# Nanobody mutations against a heavy metal-associated domain-containing protein

The target is a heavy metal-associated domain-containing protein from Eubacteriales.

Target sequence: MGFKSKMVDKLIKFKVYKYVPGKVIIEMKCLKMISSKHRNYEIFLQRAIMKLKGVTKIEFDLYKGYATINYDENKQNKENIIKWIGSVKSIGIDNLDLIRSYGDKNLDYVVEVIEKKLDKESKKYMLK

Starting nanobody, numbered sequentially: QVQLVESGGGSVQAGGSLRLSCAASGRISGISIFAWFRQAPGKERENVAVIAWEVDETYYAESVKGRFTISRDNAKNTVYLQMNSLKPEDTAVYYCAAMYFNLSDDLGPSSFDYWGQGTQVTVSS

This is the structural model for those sequences.
């Protein structure tokens, strides 16, 4: 396993930093790696997380590496939000070649492909 | 822009030690990988050691493993290269380099976005 692969494995880990009812803060070191060349990825990540029913707001602190997620407790719970973030990560990893090949050239195309996959996956995390 | 300034070069006898420093300044947010390269007269610039800025990962060229140590002080925005058991073949201009993260496996010179001016290391027999 090469240097960059080992680096990625450590960067994509995330954990709950803080939780109160209706709000969860996730620490993700990979957010700190978003450069001025890739700021559009922040918008895409926000849209991806917002696809989960019940999530009402998402904010990033790229300096600290935090994602703050607000949600309606009548429509979603913390456990499903954490699993959803894991699914968003997995879908991104499974499509790294697409992101690398077209992310700078045509972000709208990458978003269209990945968002169809996210829409399908998000249905698994509906409260019943 | 990012500026990289090397220091700590000089002359030493074989078997000796030197410590190089690389101070980074400017818009360093998002820089994720730092490296030391070297270039001897008549040779191509080669990767010596690499360090990740936010996680504990390093890489060393085979020719320097066990003798050189790359390290960082994030509070000072500084990267170091501790060079022990120096040999005459370590004689070169040493360069600090930095890059934004990308998914390429390449750690060659063309992958790096910013470079220092270089510092001379001379190891006499």
């Amino acid at each position: 396993m090469g240097f960059k692969s080992k680096m990625v494995d450590k960067l994509i880990k995330f954990k709950v930093y803080k939780y109160v009812p209706g709000k969860v803060i996730i620490e993700m070191k990979c957010l700190k790696m978003i450069s001025s060349k890739h700021r559009n990825y922040e918008i895409f990540l926000q849209r991806a997380i917002m696809k989960l029913k019940g999530v009402t707001k998402i904010e990033f602190d790229l300096y600290k590496g935090y994602a703050t997620i607000n949600y309606d407790e009548n429509k979603q719970n913390k456990e499903n939000i954490i699993k959803w973030i894991g699914s968003v990560k997995s879908i991104g990893i499974d499509n790294l070649d697409l992101i690398r090949s077209y992310g700078d050239k045509n972000l709208d195309y990458v978003v269209e492909v990945i968002e169809k996959k996210l829409d399908k996956e998000s249905k698994k995390y509906m409260l019943k | 822009q990012v500026q990289l300034v090397e220091s700590g070069g000089g002359s030493v006898q074989a078997g000796g030690s030197l410590r190089l420093s690389c101070a980074a300044s400017g818009r360093i947010s998002g820089i994720s990988i730092f490296a030391w390269f070297r270039q001897a007269p008549g040779k191509e610039r080669e990767n010596v050691a690499v360090i990740a800025w936010e996680v504990d990962e390093t890489y060393y060229a085979e020719s320097v493993k066990g003798r050189f140590t790359i390290s960082r002080d994030n509070a000072k925005n500084t990267v170091y290269l501790q060079m022990n058991s120096l040999k005459p073949e370590d004689t070169a201009v040493y360069y600090c380099a930095a890059m934004y993260f990308n998914l390429s496996d390449d750690l060659g010179p063309s992958s790096f976005d910013y470079w220092g001016q270089g510092t001379q290391v001379t190891v006499s027999s």

All structures and outcomes described here are computed, and none has been checked by experiment.

Step 1. The nanobody receives G30S and I33L in CDR1, E57D in CDR2 and N102G in CDR3. G30 grazes target K32 and M33, I33 contacts F3, K4 and M7, E57 forms a salt bridge with K10, and N102 hydrogen-bonds to K4. The variant ranks far lower than the starting design, which remains the baseline. No reliable complex emerges, though shortening or removing the side chains that engage target lysines may contribute.

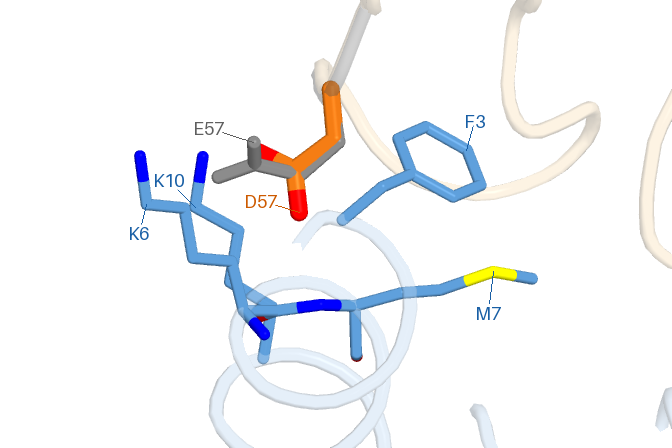
E57D near target F3, K6, M7 and K10, with the old side chain gray, the new one orange and target residues blue. In every panel, a dashed line is a polar contact in that particular model; a bond that most other predictions lack is treated as absent in the text.

Step 2. I51P, E54Y and T58D alter CDR2, and Y100G alters CDR3. I51 and T58 only brush target F3, while E54 pairs with K32 and Y100 rests against S35. Predicted affinity is much lower, and the binder cannot be placed with confidence. Tyrosine cannot keep the salt bridge and proline may distort the CDR2 strand, but these effects cannot be separated.

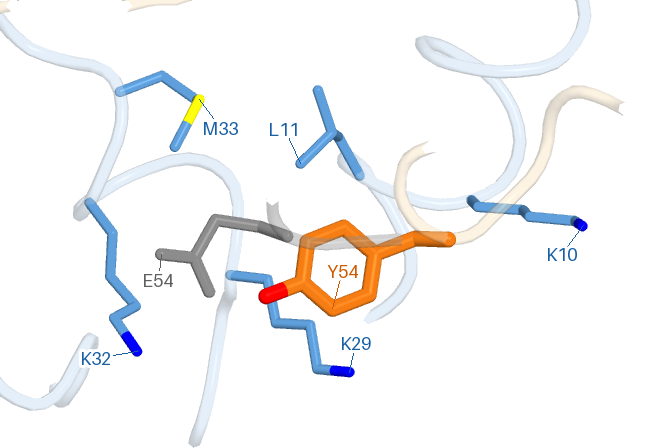
E54Y near target K29, K32 and M33.

Step 3. This step combines S32N (CDR1), A52G (CDR2), and S104A and D106L (CDR3). S32 touches target M33, A52 touches F3 and M7, S104 has a backbone hydrogen bond to K4, and D106 lies marginally against K4. The set is predicted to be strongly deleterious, leaving the binding mode unresolved. Losing a small hydrophobic contact and an acidic group near lysine could both matter.

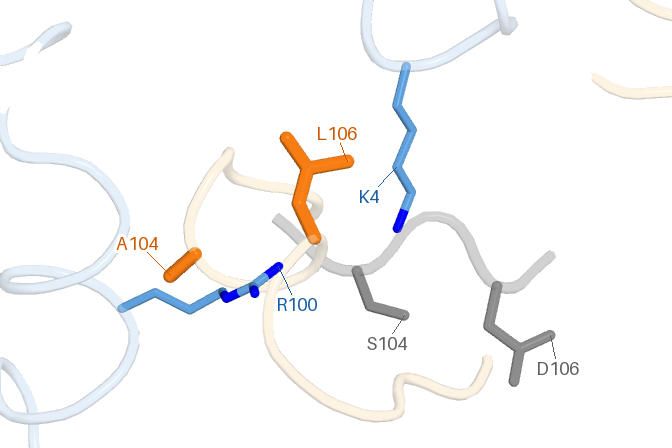
D106L and S104A with target K4 and R100.

Step 4. A52S adds a hydroxyl beside target F3 and M7, and F101W enlarges a CDR3 ring that lies against M7 and V8. The pair comes out behind in the prediction, without a dependable pose. This nonpolar helix face may accommodate either the polar group or the larger ring poorly.

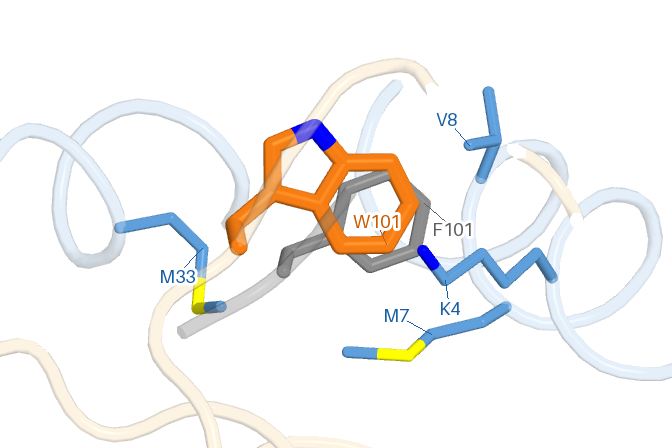
F101W near target M7, V8 and M33.

Step 5. S32A removes a hydroxyl next to target M33, and Y100N replaces the ring touching S35 with a small amide. The modelled interface improves, and both mutations enter the baseline. A32 now contacts target M7, a plausible partner for a methyl group, while N100 has no stable partner. Binder F101 gains M33, and M99 and L107 gain K4, although N102 loses its backbone hydrogen bond to K4. The benefit may come from this wider repacking.

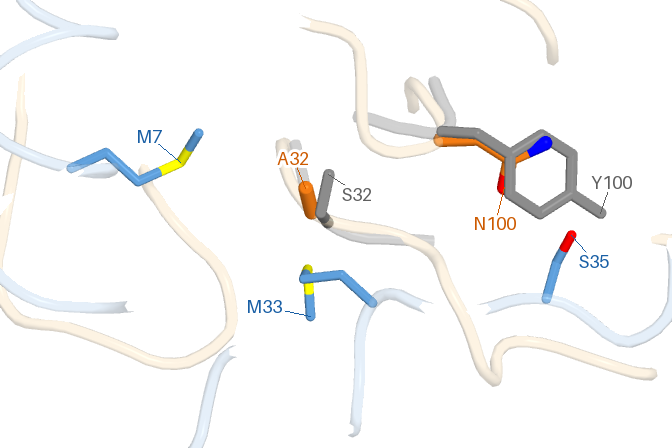
S32A and Y100N with target M7, M33 and S35.

Step 6. A32E, E54D, E57D and S104D place new acidic side chains across the CDRs. In the baseline, A32 touches target M7, E54 and E57 pair with K32 and K10, and S104 bonds to K4 through the backbone. The variant ranks far lower. The pose shifts, and although D54 and D57 keep their salt bridges, they lose packing against target M33, K6 and M7. E32 finds no lasting partner, and several K4 contacts disappear. Added negative charge apparently cannot substitute for close fit.

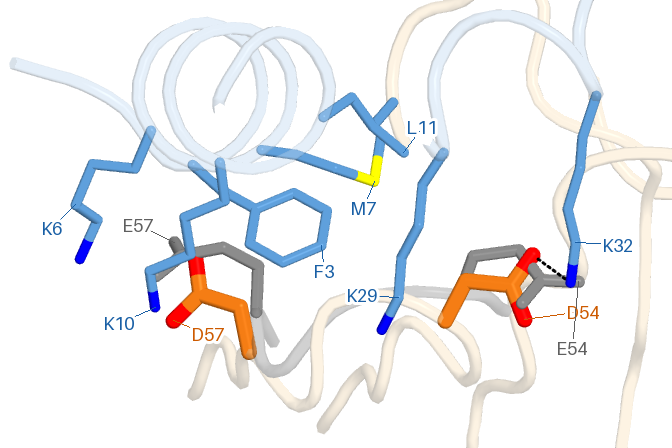
E57D and E54D with target K6, M7, K10 and K32.

Step 7. E54D and Y59F in CDR2 accompany L103M and S104H in CDR3. The original residues engage target K32, F3, R100 and K4, respectively. Predicted affinity falls sharply, and no credible arrangement of the complex is found. With no new contacts to inspect, the cause remains open.

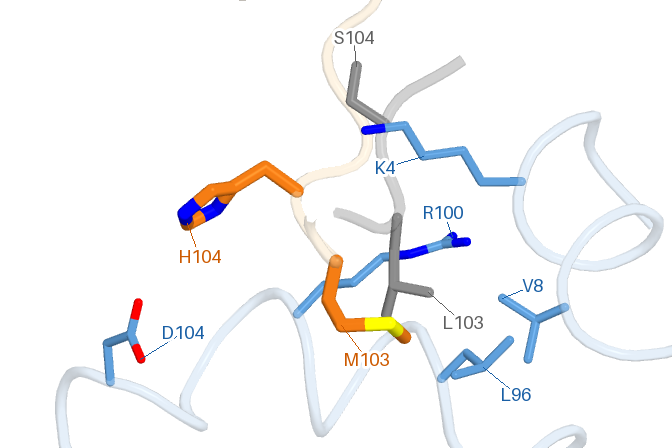
L103M and S104H near target K4, L96 and R100.

Step 8. The mutations are I33A in CDR1 and F101L, S104D and S111A in CDR3. I33 contacts target F3, K4 and M7, F101 contacts M7, V8 and M33, S104 bonds to K4, and S111 has no consistent partner. The design comes out ahead in the prediction and becomes the baseline. A33 and A111 touch the target only lightly, and D104 retains the K4 bond. L101 forms a backbone-to-backbone hydrogen bond with target M33, L103 gains a backbone bond to Y41, and R27 bonds to the K32 backbone. Smaller side chains may let CDR3 settle closer, outweighing the lost salt bridge from E54 to target K32.

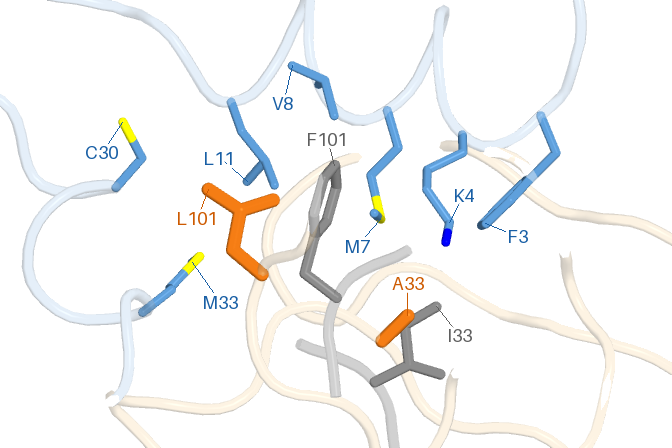
F101L and I33A with target F3, M7, V8 and M33.

Step 9. R27S and S29G shorten CDR1 side chains, alongside L103I and D105N in CDR3. R27 bonds to the target K32 backbone, S29 skims K32 and M33, L103 contacts Y41 and L96, and D105 pairs with R100. The modelled interface deteriorates markedly. S27 no longer holds the target, N105 loses the salt bridge, and I103 trades Y41 and L96 for I99. The backbone bond between L101 and target M33 also goes, so the loss probably reflects several weakened anchors.

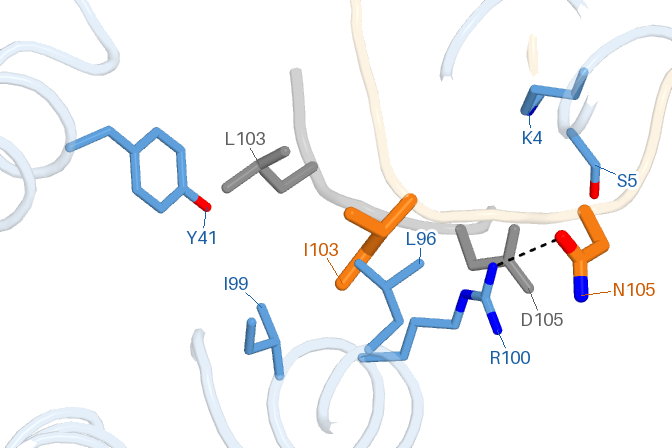
L103I and D105N with target Y41, L96, I99 and R100.

Step 10. R27Q is combined with L101M, D106E and L107H. R27 bonds to the target K32 backbone, L101 engages M33, D106 has a backbone bond to K4, and L107 lies against F3. The variant ranks far below the baseline, and its placement is uncertain. A polar histidine may suit F3 poorly, but it is not tested alone.

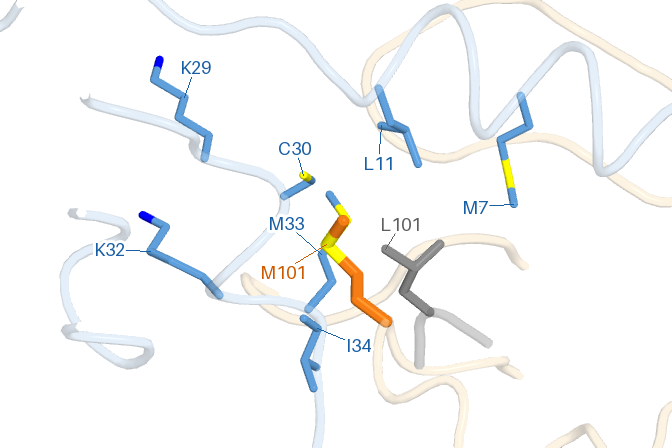
L101M near target M7, L11 and M33.

Step 11. V55Y and D56H modify CDR2, while L101H and L103N modify CDR3. V55 nestles against target M7, K10 and L11, D56 has a backbone bond to K10, and the leucines cover M33, Y41 and L96. The combination is predicted to be highly deleterious and yields no trustworthy pose. Replacing aliphatic contacts with bulkier or more polar groups probably disrupts hydrophobic packing.

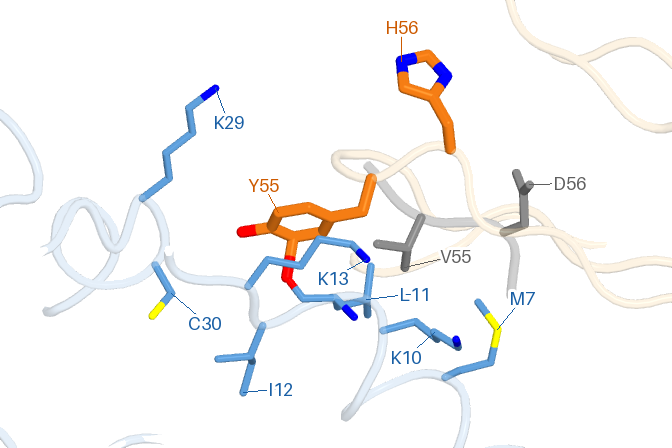
V55Y and D56H near target M7, K10 and L11.

Step 12. G30A and I51T change residues that only skirt target K32 and M33, and F3, respectively. They come with N100P and L101I, at CDR3 positions touching S35 and M33. Predicted affinity is higher, and all four mutations join the baseline. A30 and T51 remain peripheral, and P100 keeps S35. I101 preserves the M33 backbone bond and adds L11. Binder R27 also reaches the Y63 backbone and E57 gains M7, while N102 loses its bond to K4. Proline may stiffen the loop while isoleucine fits the hydrophobic patch better, though neither is isolated.

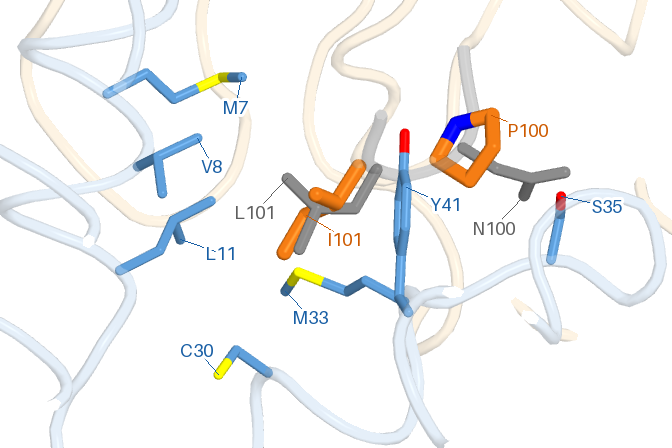
L101I and N100P with target L11, M33 and S35.

Step 13. A32W, E57D, Y59F and D105Q span all three CDRs. A32 sits against target M7, E57 lies along the same helix and pairs with K10, Y59 touches F3, and D105 grazes K4. The design falls far behind in the prediction, with no well-defined complex. Tryptophan may be too large for the space beside M7, and aspartate offers less reach along the helix.

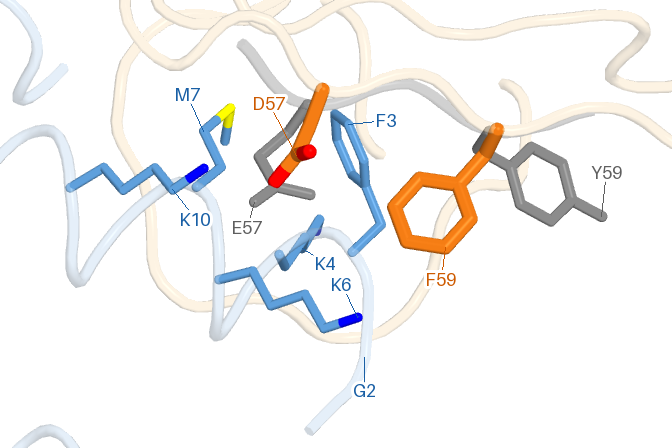
E57D and Y59F near target F3, K6, M7 and K10.

Step 14. E57L and D113F replace acids that pair with target K10 and K37. L103H changes the contact with V8, Y41 and L96, and S110T changes a marginal contact with K37. The variant ranks much lower and cannot be positioned reliably. Removing salt bridges while making a hydrophobic anchor polar is a plausible cause.

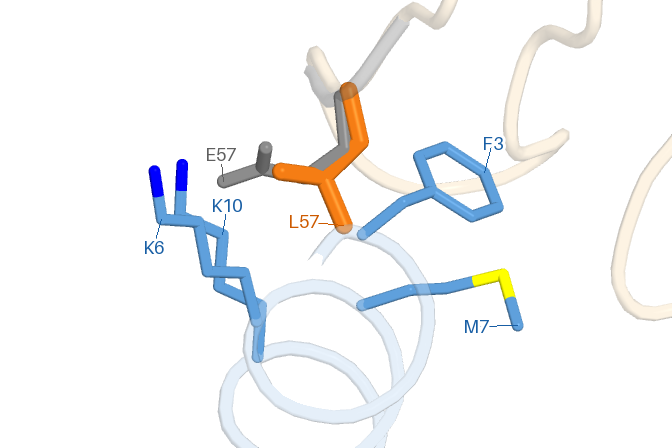
E57L near target F3, K6, M7 and K10.

Step 15. L103Y introduces a ring where leucine meets target V8, Y41 and L96, and S110R introduces a positive charge near K37. Predicted affinity drops steeply. Y103 contacts L96 and R100, giving up V8 and Y41, and R110 makes no persistent contact. Binder E54 regains its K32 salt bridge, but R27 loses Y63 and E57 loses M7. The ring may not fit the leucine site, and K37 may repel the arginine.

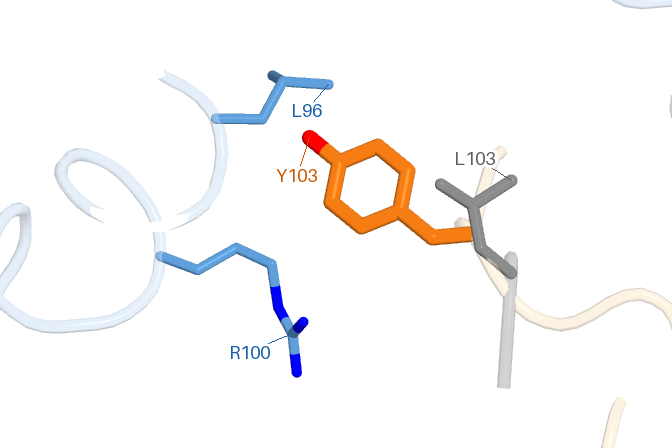
L103Y with target L96 and R100.

Step 16. A52L, M99W, L103W and D105W all add bulk. A52 touches target M7, M99 and, faintly, D105 touch K4, and L103 occupies its site by Y41. The modelled interface deteriorates greatly. The pose shifts, with W103 spreading over target H38, Y41, I99, G103, D104 and L107, and W105 covering K4, V8 and L96. L52 keeps M7 and W99 moves to L11, while R27 loses Y63 and A32 leaves M7. The extensive new contacts do not explain the decline, although the bulk may displace the binder from a better fit.

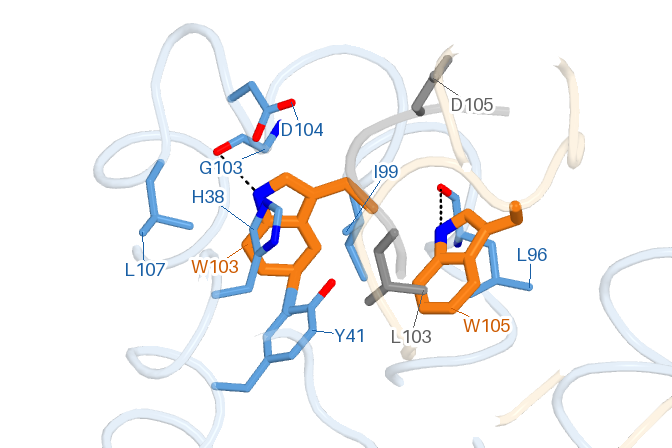
L103W and D105W with target H38, Y41, L96 and I99.

Step 17. V55N places an amide at the CDR2 contact with target M7, K10 and L11. D106Y replaces the CDR3 residue with a backbone bond to K4. The pair ranks far lower, and the binding geometry is unresolved. Asparagine may be too polar for this patch, and tyrosine removes a negative charge near lysine.

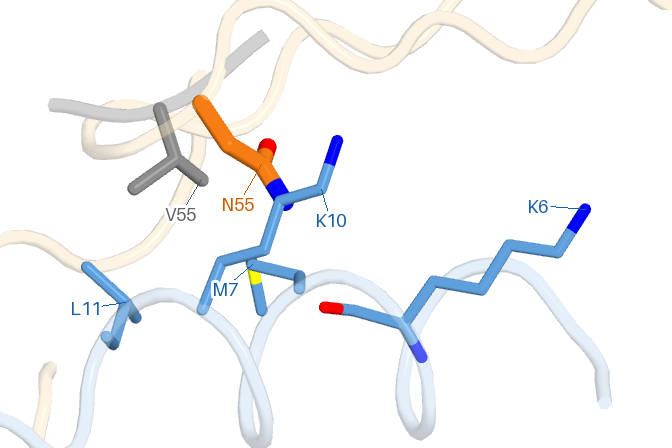
V55N near target M7, K10 and L11.

Step 18. Y59K replaces the ring against target F3, and L103M replaces the branched side chain against V8, Y41 and L96. The result is predicted to be strongly deleterious. K59 still touches F3, but M103 moves to H38, I99 and R100. Binder R27 loses its Y63 bond, and E57 loses packing against M7 and K10. Leucine's shape may matter beyond its hydrophobicity, and the added lysine may be unwelcome near a basic helix.

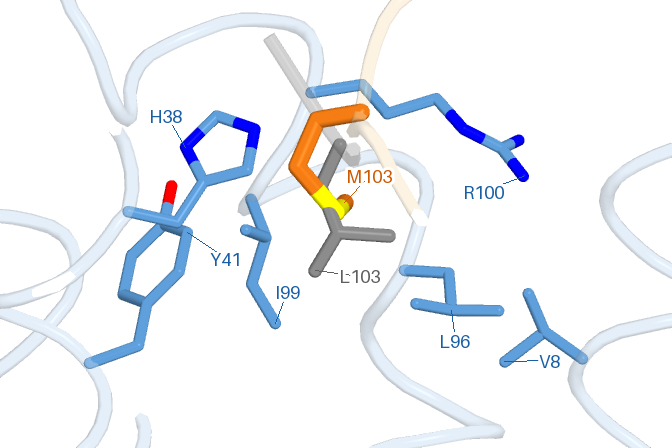
L103M with target V8, H38, Y41, L96, I99 and R100.

The best design comes from step 12. It carries G30A, S32A, I33A, I51T, Y100P, F101I, S104D and S111A, ranks far higher than the start, and has a confidently predicted interface.

Final sequence: QVQLVESGGGSVQAGGSLRLSCAASGRISAIAAFAWFRQAPGKERENVAVTAWEVDETYYAESVKGRFTISRDNAKNTVYLQMNSLKPEDTAVYYCAAMPINLDDDLGPSAFDYWGQGTQVTVSS

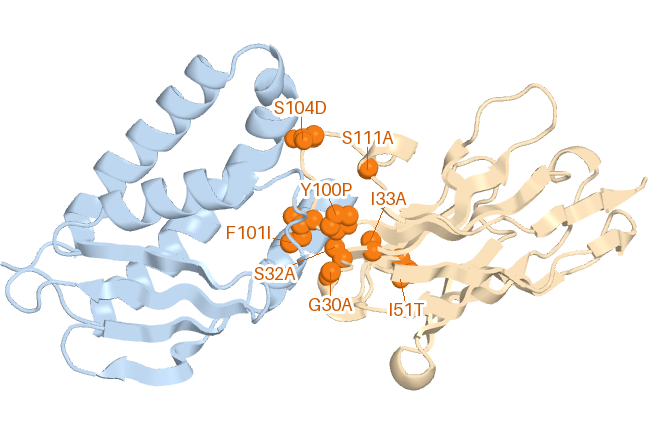
The final complex, with the target pale blue, the binder pale orange and side chains that differ from the start as orange spheres.

The predictions favor compact nonpolar side chains against the target's N-terminal helix and neighboring hydrophobic residues. Binder A32, A33, V50, A52, V55 and L107, together with the Y59 ring, cover target F3, M7 and L11. In CDR3, proline at 100 meets S35, a branched aliphatic residue at 101 lies against L11 and M33, and leucine at 103 fits against V8, Y41 and L96. Backbone hydrogen bonds to target M33 and Y41 accompany this packing.

Around that core, the predictions favor keeping binder E57 for target K10, D113 for K37, D56 and D106 for their backbone bonds to K10 and K4, and R27 for the backbones of K32 and Y63. They disfavor large aromatics at binder positions 32, 55, 101 and 103, polar replacements at the hydrophobic contacts, and shortening or neutralizing E57. Every variant that replaces L103 ranks far lower. Because mutations always come in groups, these position-level preferences remain inferences.